# Editing a minibinder against Cas2

A proline on a strand of Cas2, a CRISPR-associated endoribonuclease from Actinomycetes, lay where two helices of a 72-residue minibinder met their target. All statements about binding here, structures and outcomes alike, came from computation rather than measurement.

Target sequence: MALTVLVCYDISADGIRARVAAYLQQWGDRIQRSVFVCSLAPEDLIEVIARLTAMVEPATDAVHILPACGTCWSRLVAIGQADREPDKPYWAAL

Starting binder: SNPNDSDEEMKEQMELVVELFTKKMEKKVKKKSKEKQEKFKKLVDEMKEELEKGNYENVIQLMFKIVKVLQN

Folding the sequences together gives this model.
């Protein structure tokens, strides 16, 4: 069984930030520039925590990880750019 | 309908996370100093306490702390 896990980050160094984004893309979908929603089995969450701990610099970087229950996740509200102009994704630079 | 049905599933998954994490880290901490073994034991106890309270964000924060202790 898998957890829905929201991962948000604020990483100063461009190289590290790009590597974190590339890493998280194998686990989930990018929903904002520095926000991913991931589907993680228990062993995968453990691996993600270990990898993020090794990649980020605690003095300059921040990572927030929120495991969300399925019903909580289904209540997510999208407003503004996420909902207003669907043909023009504001986070899309990929 | 019970509004906590998905909370029970999450609790079960987080219990498994903590079990697997603890087993994995126990193998690593055996090779570390007694001081680190004591820190590990204290942090695991705190993590299990937060798990029982349903404070899963605190569980994950403690997992980060434990990984950091064992890195150096």
């Amino acid at each position: 069984m898998a957890l829905t896990v929201l991962v948000c980050y604020d990483i100063s160094a461009d190289g590290i930030r790009a590597r974190v984004a590339a890493y998280l893309q194998q686990w989930g979908d990018r929903i904002q520039r520095s926000v991913f929603v991931c589907s993680l089995a228990p062993e995968d969450l453990i691996e993600v925590i270990a990898r993020l701990t090794a990649m980020v610099e605690p003095a300059t970087d921040a990572v927030h990880i929120l495991p969300a229950c399925g019903t909580c996740w289904s209540r997510l509200v999208a407003i503004g750019q996420a909902d207003r102009e669907p043909d023009k994704p504001y986070w899309a630079a990929l | 309908s019970n509004p906590n049905d998905s909370d029970e599933e999450m609790k079960e998954q987080m219990e498994l996370v903590v079990e697997l994490f603890t087993k994995k880290m126990e193998k690593k901490v055996k090779k570390k100093s007694k001081e680190k073994q004591e820190k590990f034991k204290k942090l695991v106890d705190e993590m299990k306490e937060e798990l029982e309270k349903g404070n899963y964000e605190n569980v994950i924060q403690l997992m980060f702390k434990i990984v950091k202790v064992l890195q150096n």

That proline, target Pro67, touched Met10 in binder helix 1 and Ile60 in binder helix 3. Nearby, the binder covered a helical stretch of the target from Pro42 to Thr53. Each step edited the template, meaning the best binder so far.

## Step 1: Met63Gln

Binder Met63, in helix 3, rested against target Ile46 and Ile49. Glutamine was predicted to impair binding and was not kept. No reliable complex emerged, but a polar amide probably suited these isoleucines less well than methionine did.

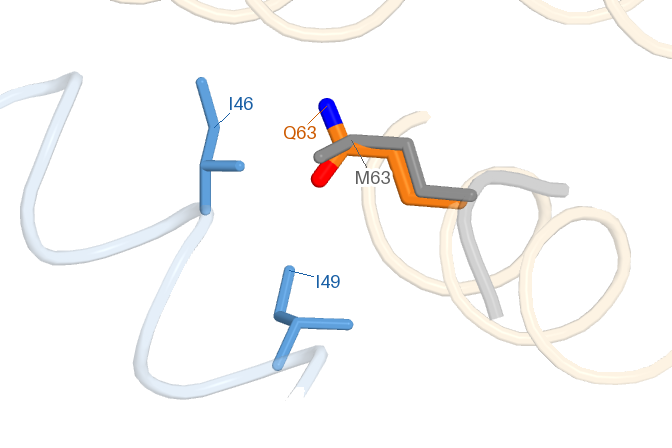
Met63Gln beside target Ile46 and Ile49, with the old side chain gray, the new one orange and target residues blue. Only one of the repeated predictions is pictured each time, with dashes for its possible hydrogen bonds; only those that persist from model to model count as bonds in the text.

## Step 2: Leu16Asn, Tyr56Ala and Val67Tyr

Binder Leu16 touched target Pro42, Tyr56 grazed target Pro67, and Val67 met target Thr53. Together the edits left predicted binding about the same, and the template stood.

Asn16 and Ala56 retained the old partners, while Tyr67 lay against target Ile49 and Ala50 and hydrogen-bonded to the backbone of target Ile46. Binder Leu20 also settled onto target Pro42. Gains and losses may have cancelled.

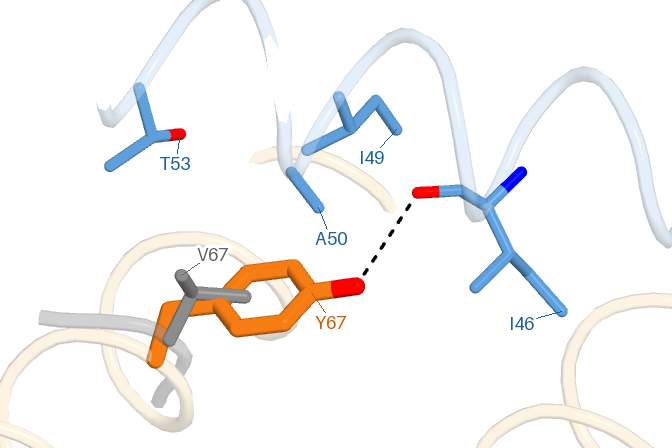
Val67Tyr with target Ile46, Ile49, Ala50 and Thr53.

## Step 3: Ser6Tyr, Leu20His and Ile60Gly

Binder Ser6 touched target Cys69 and hydrogen-bonded to target Thr71. Leu20 skimmed target Pro42, Glu43 and Ile46, while Ile60 nestled among target Ile49, Ile65 and Pro67.

The combination was predicted to impair binding severely and was discarded, having given no dependable complex. Glycine plausibly emptied a hydrophobic contact and loosened the helix, although no edit was isolated.

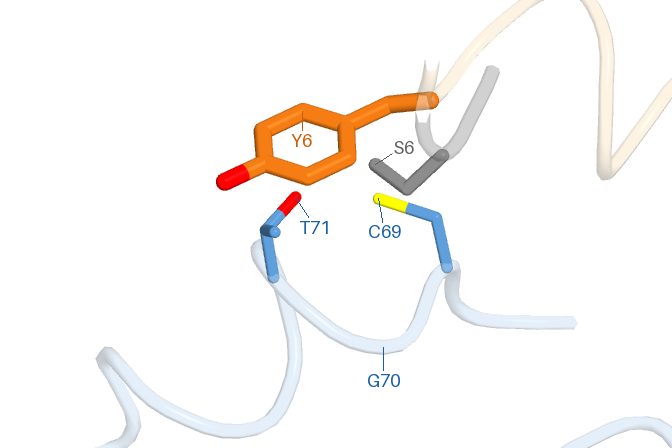
Ser6Tyr, overlaid on the earlier pose, near target Cys69, Gly70 and Thr71.

## Step 4: Phe64Trp

Binder Phe64, in helix 3, contacted target Ile49, Thr53 and Ile65. Tryptophan made little difference to predicted binding, so phenylalanine stayed. The larger ring met target Leu52, Thr53 and Val56, and binder Lys68 reached target Thr53. This patch apparently accepted either aromatic side chain.

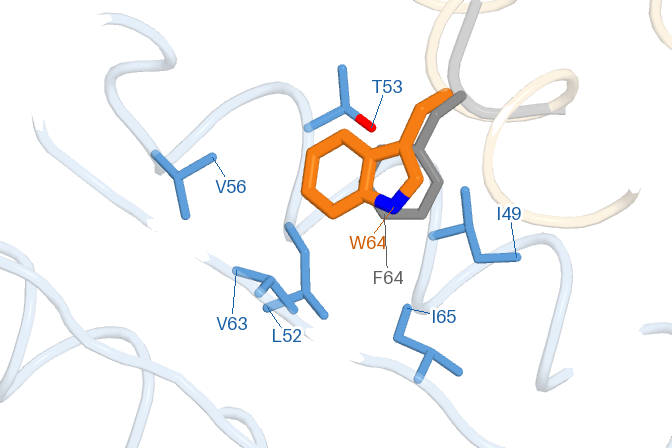
Phe64Trp among target Ile49, Leu52, Thr53, Val56, Val63 and Ile65.

## Step 5: Met14Ala, Leu20Phe and Gln71His

All three binder residues made glancing contacts: Met14 with target Leu3, Leu20 with target Pro42, Glu43 and Ile46, and Gln71 with target Thr53 and Ala54. A large impairment of binding was predicted, and the set was dropped.

The variant could not be placed reliably, and such light contacts did not explain why. The binder's own packing may have suffered.

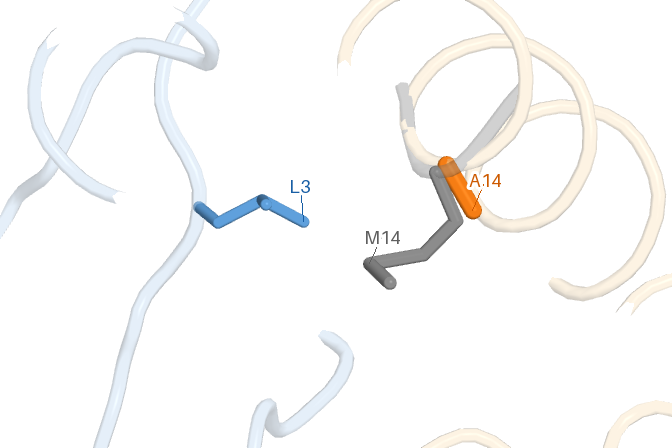
Met14Ala, overlaid on the earlier pose, beside target Leu3.

## Step 6: Gln71Lys

Near the end of helix 3, binder Gln71 brushed target Thr53 and Ala54. Predicted binding held steady with lysine, which was not adopted. It only grazed target Ala54, suggesting a peripheral position with little use for a charge.

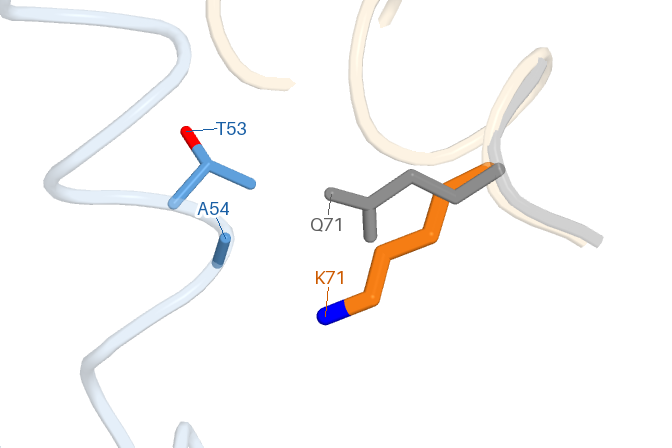
Gln71Lys near target Thr53 and Ala54.

## Step 7: Ser6Ala

Binder Ser6, early in helix 1, lay against target Cys69 and Thr71 and hydrogen-bonded to the latter. Alanine was predicted to leave binding essentially unchanged, and serine remained. Ala6 still touched target Thr71 without that bond, so the hydroxyl seemed dispensable.

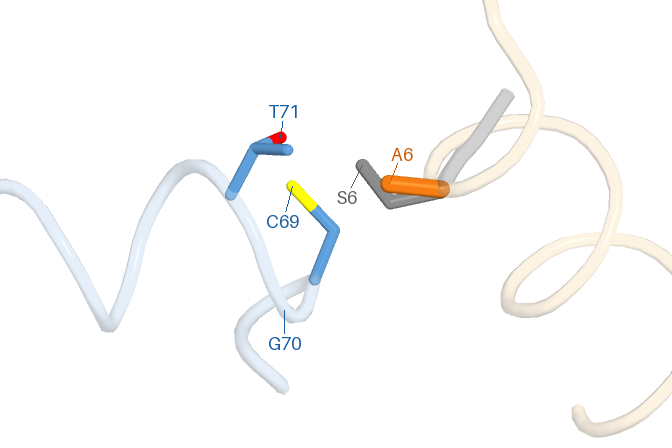
Ser6Ala with target Cys69, Gly70 and Thr71.

## Step 8: Glu9Phe

Binder Glu9, in helix 1, only just reached target Met1. The edit had no clear effect on predicted binding and was set aside. Phe9 leaned on target Met1, but binder Gln13 lost its contact there, so one contact may simply have replaced another.

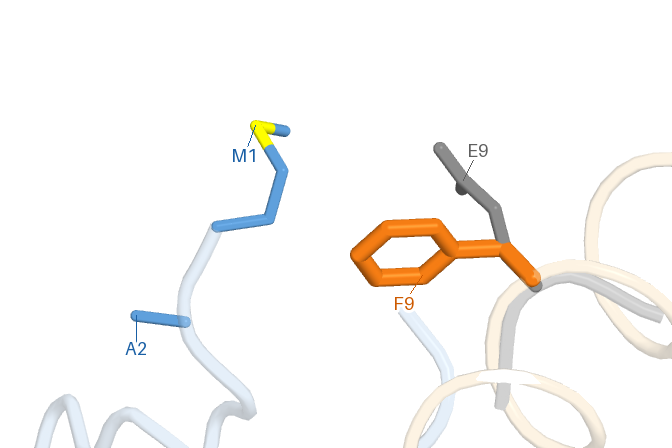
Glu9Phe beside target Met1 and Ala2.

## Step 9: Val67Asn

Binder Val67, in helix 3, sat against target Thr53. Asparagine was predicted to improve binding greatly, and this variant became the template.

Asn67 touched both Ala50 and Thr53 of the target. Binder Lys68 gained contact with target Thr53, while Ser6 lost target Cys69. A compact amide may have suited this partly polar edge, although no hydrogen bond appeared to account for the gain.

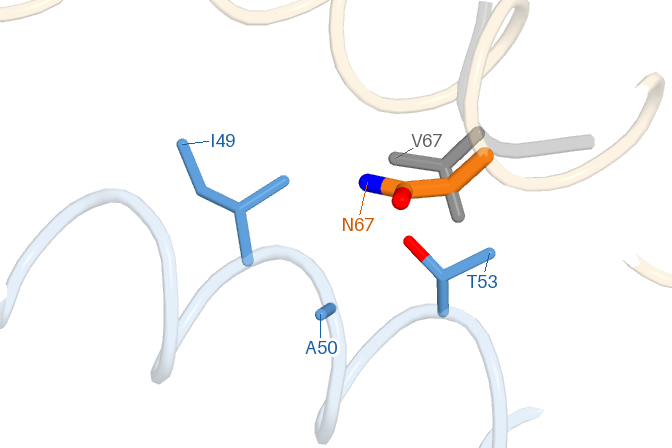
Val67Asn with target Ile49, Ala50 and Thr53.

## Step 10: Phe64Leu

In the new template, binder Phe64 contacted target Ile49, Leu52, Thr53 and Ile65. Leucine was predicted to impair binding sharply and was rejected.

Leu64 reached only target Ile49, and binder Asn67 lost both its partners. Since tryptophan had been tolerated, the patch seemed to need the reach and broad face of an aromatic ring as well as hydrophobicity.

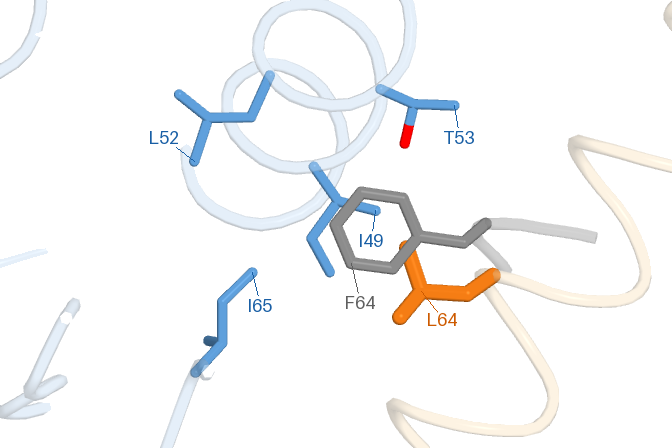
Phe64Leu among target Ile49, Leu52, Thr53 and Ile65.

## Step 11: Glu8Lys

Binder Glu8, in helix 1, had no lasting contact with the target. Reversing its charge scarcely altered predicted binding, so the template stood. Lys8 also stayed clear, and a new hydrogen bond from binder Ser6 to the backbone of target Gly70 apparently added little.

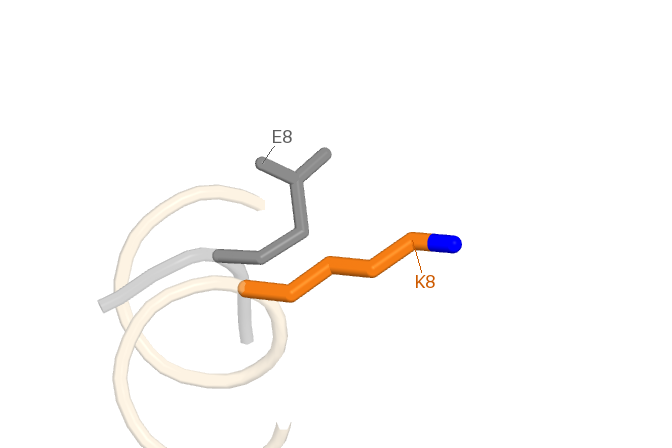
Glu8Lys, with no target residue near enough to draw.

## Step 12: Met10Ala, Ile60Phe and Asn67Phe

Binder Met10 lay across target Pro67, Ala68 and Cys69. Ile60 met target Ile49, Ile65 and Pro67, and Asn67 touched target Ala50 and Thr53. These edits were predicted to impair binding heavily, and none was kept.

No trustworthy complex resulted. Alanine may have left a gap while the phenylalanines crowded their surroundings, but their effects could not be separated.

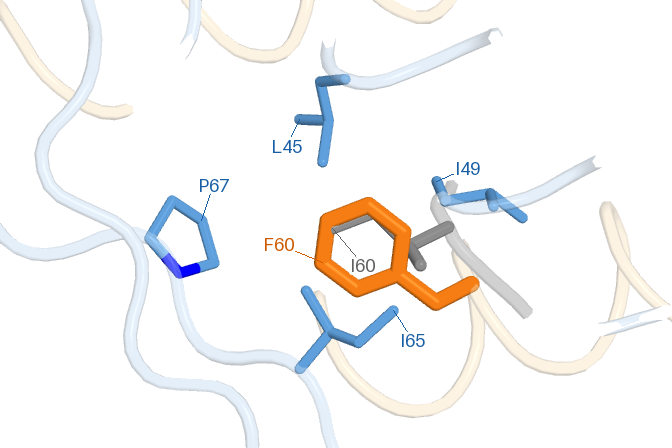
Ile60Phe with target Leu45, Ile49, Ile65 and Pro67.

## Step 13: Met10Val, Val17Glu and Lys68Val

Binder Met10 covered target Pro67 through Cys69, Val17 rested on target Pro42 and Leu45, and Lys68 touched target Thr53. Predicted binding was greatly impaired, leaving the template as it was.

The binder's placement was uncertain. Burying glutamate's charge against nonpolar residues was one plausible cost, and losing methionine's reach was another.

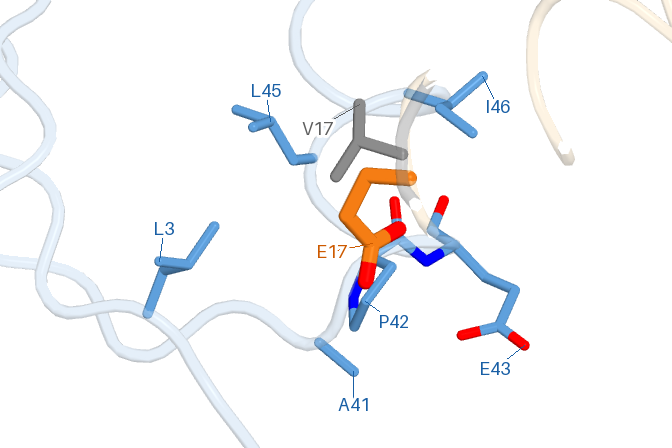
Val17Glu, overlaid on the earlier pose, near target Leu3, Pro42, Leu45 and Ile46.

## Step 14: Asn4Met

Binder Asn4, at the start of helix 1, lacked a steady target partner. Methionine was predicted neither to improve nor to impair binding appreciably, and was not retained. It found no partner either, probably leaving its hydrophobic surface unused.

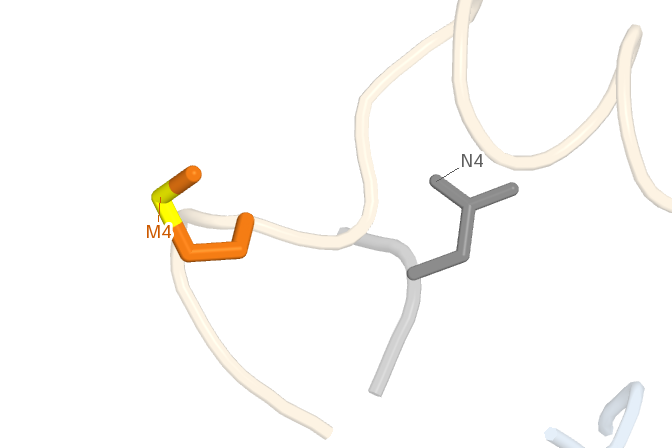
Asn4Met, with the old binder overlaid on the new pose and no target residue close enough to show.

## Step 15: Asn67Pro

Binder Asn67 lay against target Ala50 and Thr53. With proline, the prediction was a severe impairment of binding, so asparagine stayed.

The proline made no stable target contact, and binder Lys68 lost target Thr53. Proline lacks the backbone hydrogen needed for helical bonding and likely distorted the end of helix 3.

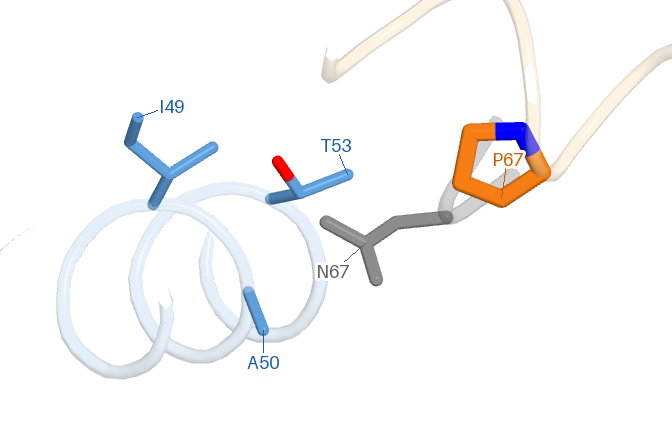
Asn67Pro near target Ile49, Ala50 and Thr53.

## Step 16: Asp7Glu, Glu8Lys and Val69Leu

Binder Asp7 and Glu8 in helix 1, and Val69 in helix 3, had no persistent target contacts. The trio was predicted to improve binding and entered the template.

The new residues also stayed off the target, but binder Ser6 now lay against target Thr71 and hydrogen-bonded to the backbones of target Gly70 and Thr71. Glutamate and leucine favor helices more than aspartate and valine do, so the benefit may have been indirect. Glu8Lys alone had been neutral.

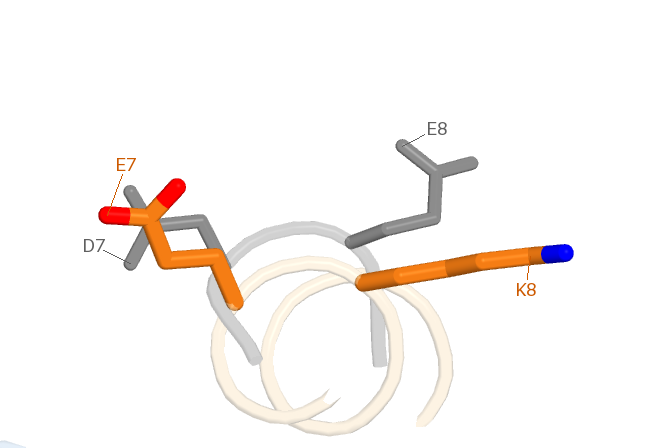
Asp7Glu and Glu8Lys, with no target residue within drawing range.

## Step 17: Glu49Lys, Val59Ala and Lys68Gln

Binder Glu49 in helix 2 and Val59 in helix 3 made no steady target contact, whereas Lys68 touched target Thr53. An improvement in binding was predicted, and all three edits were carried forward.

Gln68 met target Pro58. Binder Glu7, Met14 and Val17 gained target Cys69, Pro67 and Ile46 respectively, while binder Met63 lost target Ile46. These scattered changes suggested that the binder had resettled, with no single edit identifiable as the cause.

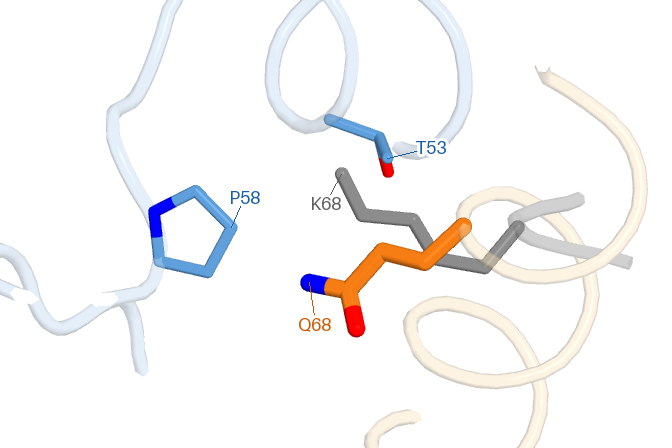
Lys68Gln with target Thr53 and Pro58.

## The resulting design

The best design carried Asp7Glu, Glu8Lys, Glu49Lys, Val59Ala, Val67Asn, Lys68Gln and Val69Leu. Together they were predicted to improve binding greatly over the start, with a confidently modelled interface.

Final binder: SNPNDSEKEMKEQMELVVELFTKKMEKKVKKKSKEKQEKFKKLVDEMKKELEKGNYENAIQLMFKINQLLQN

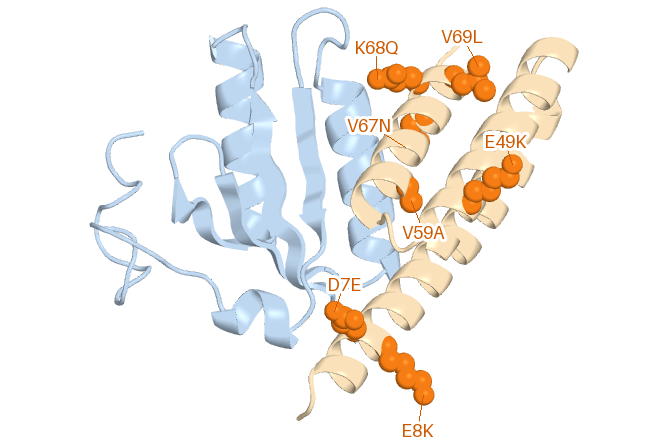
The whole final complex, with the target pale blue, the binder pale orange and side chains that differ from the start as orange spheres.

## What this target wanted from a binder

The predictions favored a hydrophobic center. Binder Ile60, Met63 and Phe64 gathered around target Ile49, Met10 and Ile60 met target Pro67, and Val17 and Phe21 covered target Ile46. Single edits supported a large aromatic at position 64 and methionine over glutamine at 63. The case for keeping nonpolar Met10, Val17 and Ile60 rested on their contacts and on combined edits.

At the rim, the predictions favored polar residues, above all binder Asn67 against target Ala50 and Thr53. In the final model, binder Glu57 also hydrogen-bonded to target His64, and Gln61 to the backbone of target Val63, though neither was tested. Added contacts alone often changed little, while combinations including positions off the interface helped.

The predictions argued against shrinking binder position 64 to leucine or placing proline at 67. Less certainly, they disfavored a charge at 17, a shorter side chain at 10, and either glycine or a bulky ring at 60.